# Stepwise substitutions in a minibinder against ephrin type-A receptor 2

The target was a fibronectin type-III domain of human ephrin type-A receptor 2.

Target sequence: EPPKVRLEGRSTTSLSVSWSIPPPQQSRVWKYEVTYRKKGDSNSYNVRRTEGFSVTLDDLAPDTTYLVQVQALTQEGQGAGSKVHEFQTLSP

Starting binder: GESPEELRRRAAALIRRFAPLEEGEIPSLEELRRFARAIFARLAELEEEGFPEAYYRRKRRYADEMERIIEELERR

The two are predicted to dock like this:
């Protein structure tokens, strides 16, 4: 089952997200990979990796919508990915 | 043979293994090249960090297929 992602908080330059998966599936996960990029920007994307269940994405542009996805990294290399979420930073 | 639009859709499906795309987003050839550069850079980082071989081997195969599609588009 794909990670269920929630927006926990935001500022003008950050987004705090968390996720969960059913406990039986957690033992198969080596790490989680959080990928994100500005909506409409095709130049690059960013990656944060963690063994935890939350991350704060920093150094973001204000008043900007980011596409965010969480993928569980497993031995098969294709952990189920969450839906792509659109989260927006606050206006200055 | 596949049309350029069909090739771009296949490349987009492969990119979704690496980067978040909007539903229905189909990058242009120039955008595909930029995604590919970022994807290979991120794969190199994973390999240097000792990411488990089973994981990056499969991701590498997706990236290689994406690159083959981009090369085909460039030939046209």
């Amino acid at each position: 089952e794909p990670p269920k992602v929630r927006l926990e908080g935001r500022s003008t330059t950050s987004l705090s997200v968390s996720w969960s998966i059913p406990p039986p599936q957690q033992s198969r996960v080596w790490k989680y990979e959080v990928t994100y990029r500005k909506k409409g920007d095709s130049n690059s994307y960013n990656v944060r990796r963690t063994e935890g269940f939350s991350v704060t994405l920093d150094d973001l542009a204000p008043d900007t919508t980011y596409l965010v996805q969480v993928q569980a990294l497993t031995q098969e290399g294709q952990g189920a990915g969450s839906k792509v979420h659109e989260f927006q930073t606050l206006s200055p | 043979g596949e049309s350029p639009e069909e090739l771009r859709r296949r490349a987009a499906a492969l990119i979704r293994r690496f980067a978040p795309l909007e539903e229905g987003e189909i990058p242009s050839l120039e955008e595909l090249r930029r995604f590919a550069r970022a994807i290979f850079a991120r794969l190199a980082e994973l390999e240097e960090e000792g990411f488990p071989e089973a994981y990056y081997r499969r991701k590498r195969r997706y990236a290689d297929e994406m690159e083959r599609i981009i090369e085909e588009l460039e030939r046209r």

All structures and binding effects described here were predicted by computation, not measured in experiments.

## Step 1: p.Arg34Val, p.Tyr55Phe and p.Tyr62Asn

This variant's affinity was estimated to be far lower than that of the starting design, which remained the template. Binder Val34 lost arginine's hydrogen bond to target Asn43, and Asn62 lost a glancing contact with target Gln78. Lacking a hydroxyl, binder Phe55 gave up the bond to target Gln71 and shifted toward Thr74, Gln75 and Glu76. The missing hydrogen bonds may have mattered, but no substitution could be blamed individually.

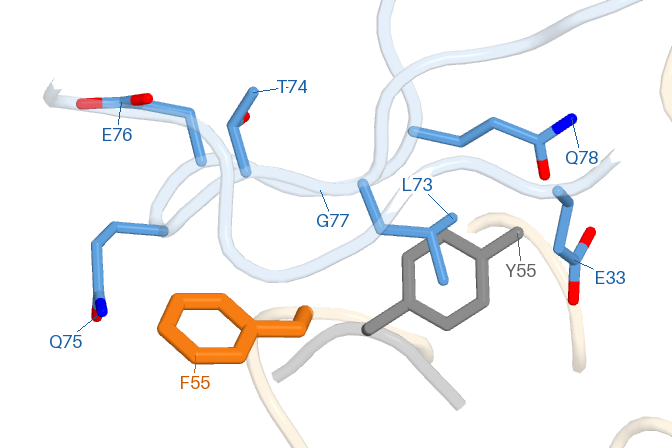
The p.Tyr55Phe site, with the old side chain gray, the new one orange and target residues, including Leu73 to Gln78, blue. Here and below, any dashes link polar atoms that lie close in one sampled model; some don't hold up in repeat predictions, and the text doesn't count them.

## Step 2: p.Glu22Pro

Judged against the template, this variant's predicted hold was neither firmer nor looser, and it was set aside. Proline removed a negative charge near target Glu86 and rested against Leu67 and Val84. Losses elsewhere, including the salt bridge from binder Glu25 to target Arg37, may have offset that relief.

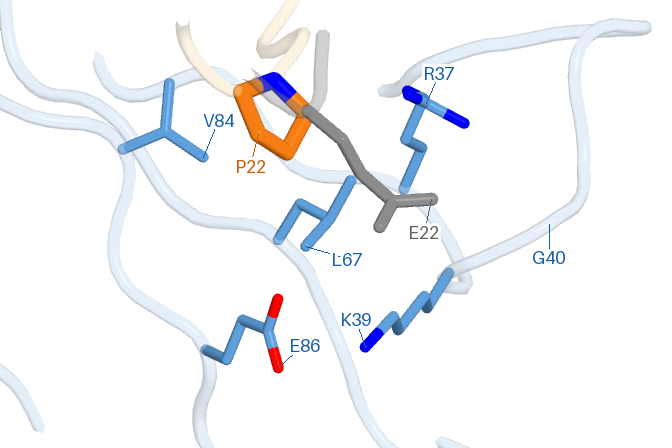
The p.Glu22Pro site beside target Leu67, Val84 and Glu86.

## Step 3: p.Phe18Val and p.Glu22Asn

The computed affinity conferred by this pair trailed the template's by far, so neither was kept. Binder Asn22 replaced the likely repulsion from target Glu86 with a hydrogen bond, and the binder backbone at Val18 bonded to target Tyr45. Although binder Glu31 lost contact with target Ser42, the contacts did not readily explain so large a drop.

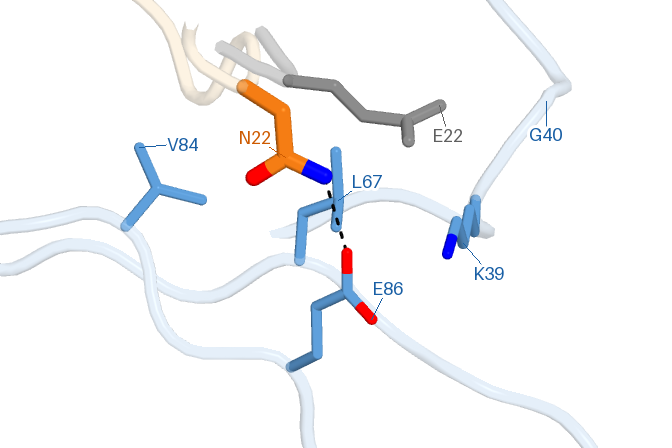
The p.Glu22Asn site with target Lys39, Leu67 and Glu86.

## Step 4: p.Glu22Pro, p.Arg34Asn and p.Glu67Arg

Modelling suggested that these substitutions enhanced recognition, and the variant became the template. In the binder's second helix, Asn34 hydrogen-bonded to target Ser42 and Asn43, where arginine had bonded only to Asn43. Its short amide plausibly suited this polar loop. Binder Pro22 again removed the charge near target Glu86, while binder Arg67 made no lasting contact. The credit belonged to the combination.

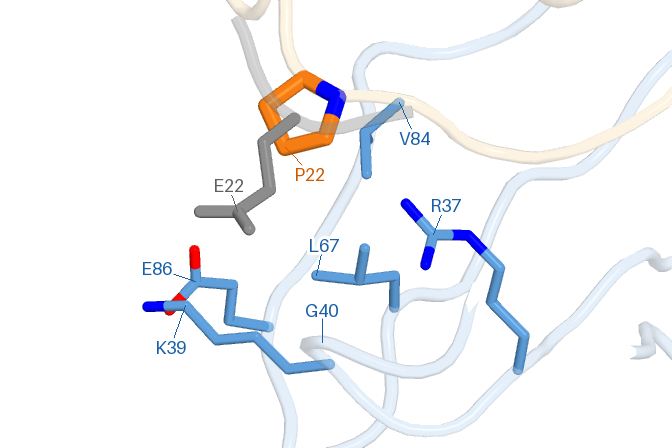
The p.Glu22Pro site with target Lys39, Leu67 and Glu86.

## Step 5: p.Phe51Leu and p.Arg58Gln

The predicted effect on binding was an improvement, and both substitutions entered the template. In a binder loop, Leu51 kept phenylalanine's contact with target Arg49 but left Trp30. In the third helix, binder Gln58 bonded to the target backbone at Gln78, whereas arginine had reached Glu76. Either smaller side chain may have fitted better.

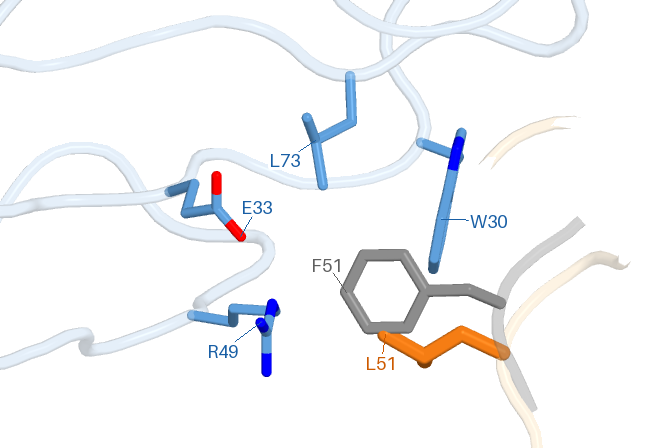
The p.Phe51Leu site near target Trp30 and Arg49.

## Step 6: p.Asn34Arg, p.Phe35Tyr and p.Leu46Glu

This variant's affinity was estimated to be lower than the template's, and it was dropped. Binder Tyr35 gained a hydrogen bond to target Arg37, and binder Glu46 a salt bridge to target Arg49. However, binder Arg34 lacked the bond to target Asn43, and binder Arg42 lost its bond to the backbone of target Tyr45. These losses possibly outweighed the gains.

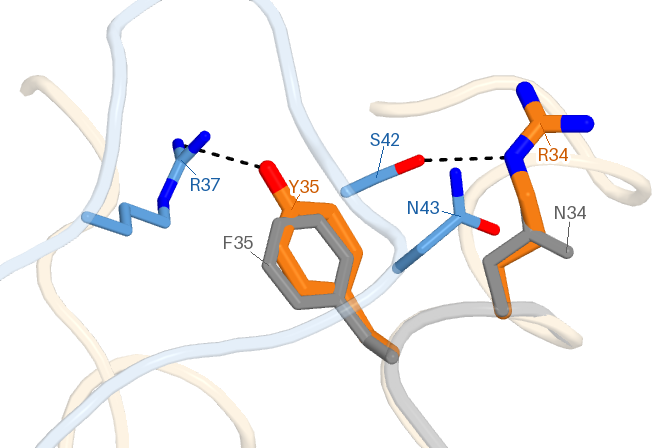
The p.Phe35Tyr and p.Asn34Arg sites with target Arg37, Ser42 and Asn43.

## Step 7: p.Tyr62Glu

The modelled hold on the target was looser, so the template stood. Binder Tyr62 had only grazed target Gln78, and glutamate found no stable partner. The cost may have been indirect: along the same helix, binder Gln58 lost its bond to target Gln78, and binder Lys59 its salt bridge to target Glu33.

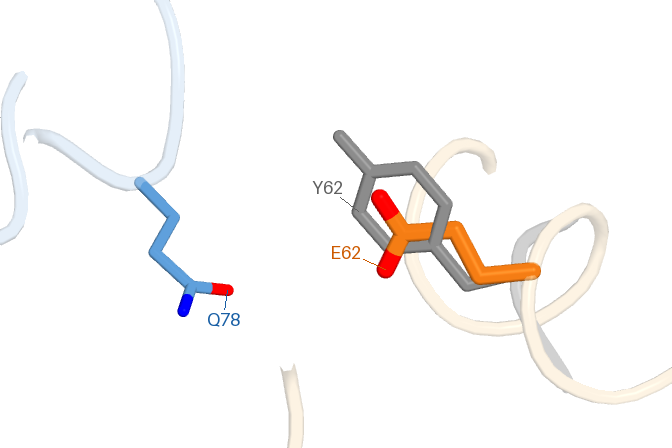
The p.Tyr62Glu site near target Gln78.

## Step 8: p.Leu46Glu

The predicted affinity conferred by this substitution slightly exceeded the template's, and it was carried forward. Where leucine had merely brushed target Arg49, glutamate lay against it and formed a salt bridge. Repulsion from nearby target Glu33 may have limited the gain. This result pointed to the other substitutions as the likelier liabilities in step 6.

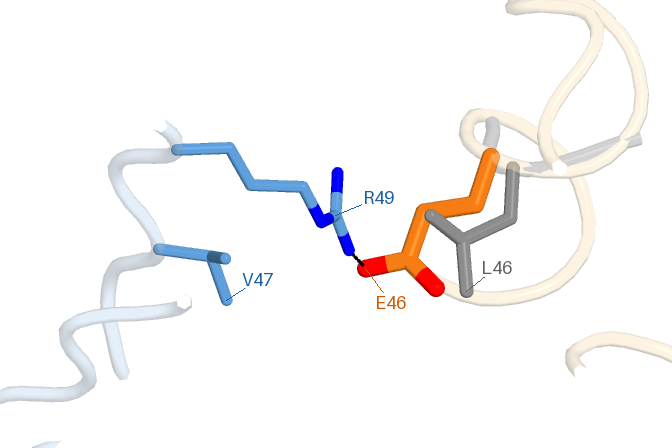
The p.Leu46Glu site with target Val47 and Arg49.

## Step 9: p.Asn34His and p.Ala38Tyr

Modelling suggested that this pair greatly hindered recognition, and it was discarded. Binder His34 lost the hydrogen bonds to target Ser42 and Asn43. Binder Tyr38 spread over target Asn43, Ser44 and Tyr45 and bonded to the Tyr45 backbone, while binder Arg42 lost its own bond there. The bulkier rings may have disturbed the fit against this loop.

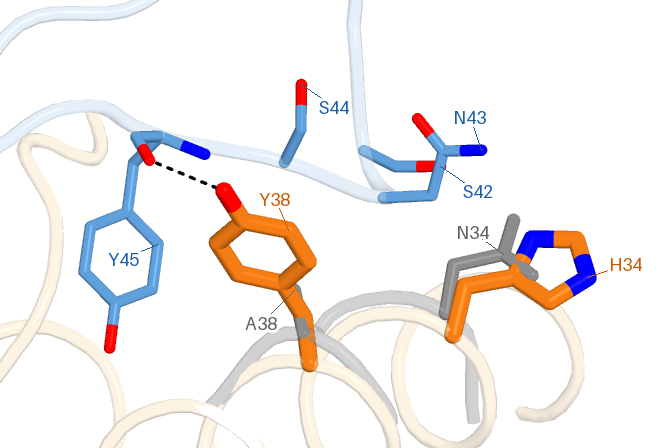
The p.Ala38Tyr and p.Asn34His sites along target Ser42 to Tyr45.

## Step 10: p.Tyr55Phe

The computed effect on binding was roughly neutral, and tyrosine stayed. Phenylalanine gave up hydrogen bonds to target Glu33 and Arg49 but settled against Trp30, Leu73, Thr74 and Gly77, apparently an even trade. The drop in step 1 therefore probably involved the accompanying substitutions or the different template.

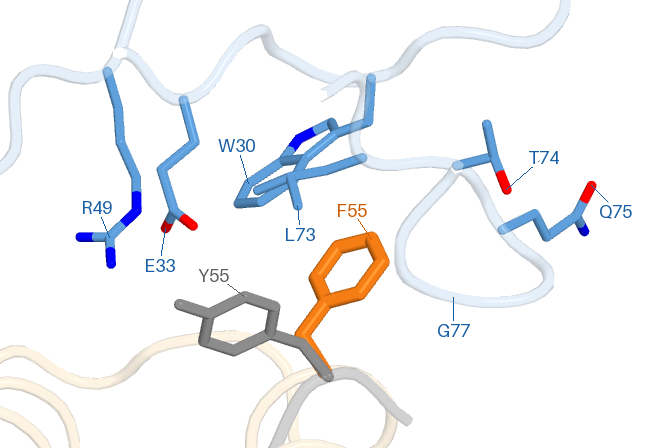
The p.Tyr55Phe site among target Trp30, Glu33, Arg49 and Leu73.

## Step 11: p.Arg17Tyr, p.Ile39Lys and p.Tyr55His

Affinity was estimated to be far below that of the template, which was retained. Binder Tyr17 still engaged target Gln78, but binder Lys39 largely lost isoleucine's packing against target Tyr45. Binder His55 bonded to the backbone of target Thr74 instead of to Glu33 and Arg49. Replacing a hydrophobic contact with a charge was one plausible cause, though it was not isolated.

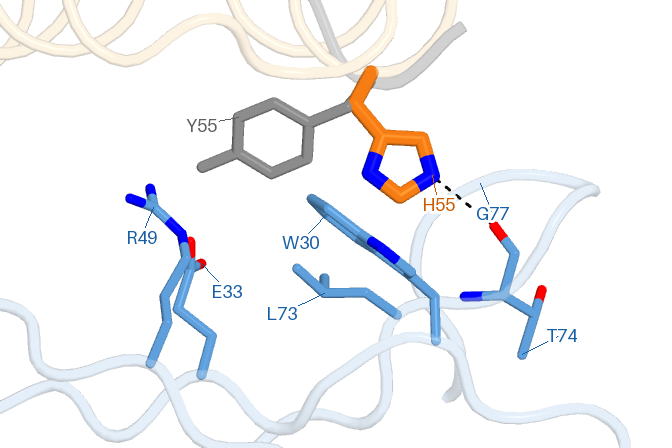
The p.Tyr55His site with target Trp30, Leu73 and Thr74.

## Step 12: p.Ser28Glu, p.Glu46Ala and p.Tyr62Glu

The predicted hold was about as firm as before, and the template was unchanged. Binder Ala46 surrendered the salt bridge to target Arg49, and neither new glutamate made a persistent contact. The contacts did not explain why p.Tyr62Glu, unfavorable alone, was tolerated here.

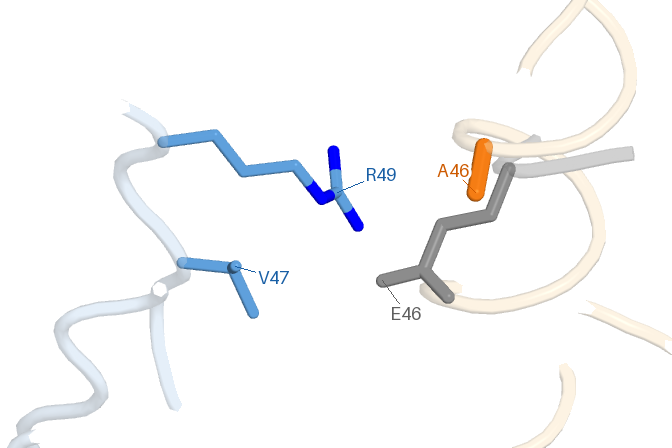
The p.Glu46Ala site with target Val47 and Arg49.

## Step 13: p.Pro20Thr, p.Arg42Ile and p.Tyr55Asp

The computed affinity fell far short of the template's, and the variant was rejected. Its placement on the target was too uncertain to assign new contacts. In the template, binder Pro20 had nestled among target Thr35, Tyr36, Arg37, Leu67 and Val84, while binder Arg42 and Tyr55 had bonded to target Tyr45 and Glu33, respectively. Changing them together may have removed too much support.

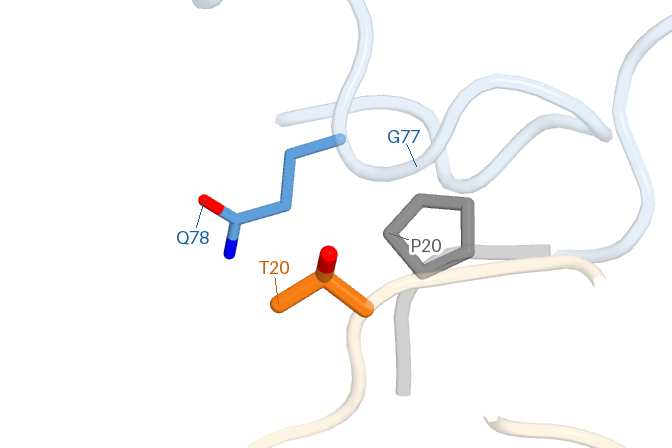
The p.Pro20Thr site, with the old binder laid onto the new pose and target Gly77 and Gln78 drawn.

## Step 14: p.Asn34Arg, p.Glu46Arg and p.Tyr55Phe

Modelling suggested that these substitutions scarcely affected recognition, so none was adopted. Binder Arg34 touched target Ser42 and Asn43 without hydrogen bonds, and binder Phe55 packed as in step 10. Binder Arg46 and Glu49 lacked the former salt bridges to target Arg49, but binder Glu48 formed one, perhaps compensating in part.

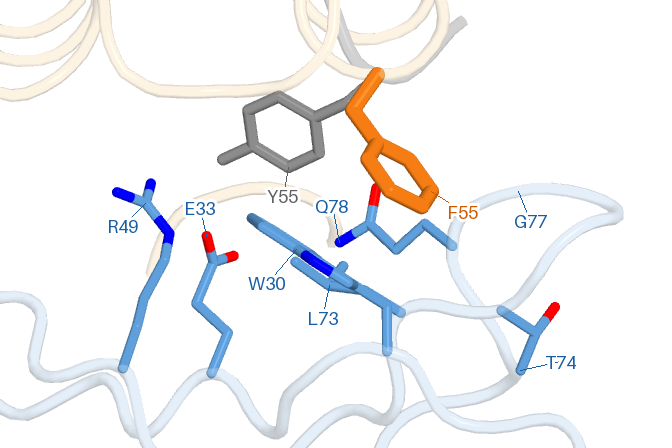
The p.Tyr55Phe site with target Trp30, Leu73, Thr74 and Gly77.

## The final design and what the target favored

The best design was the template from step 8, predicted to bind far better than the start. It carried p.Glu22Pro, p.Arg34Asn, p.Leu46Glu, p.Phe51Leu, p.Arg58Gln and p.Glu67Arg.

Final binder: GESPEELRRRAAALIRRFAPLPEGEIPSLEELRNFARAIFARLAEEEEEGLPEAYYRQKRRYADEMRRIIEELERR

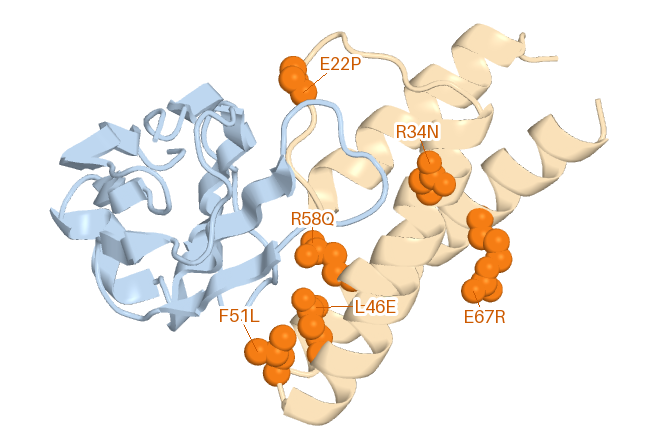
The final complex, with the target pale blue, the binder pale orange and side chains that differ from the start as orange spheres.

The predictions favored a binder with Pro20 and Pro22 packed around target Leu67, Phe35 against target Arg37, and small Ala38, hydrophobic Ile39 and hydrogen-bonding Arg42 around target Tyr45. Most of these were never varied alone. The target's Ser42–Asn43 loop appeared to suit a short amide at binder position 34, although arginine was tolerated in one combination.

Target Arg49 was matched by acidic partners, with a slight benefit from binder Glu46. Binder position 55 accepted tyrosine or phenylalanine, and Leu51 and Gln58 helped as a pair. The predictions disfavored binder Glu62 on its own, as well as combinations that placed bulky rings against the target's Ser42–Tyr45 loop, charged binder position 39, or replaced binder Pro20, Arg42 and Tyr55 together.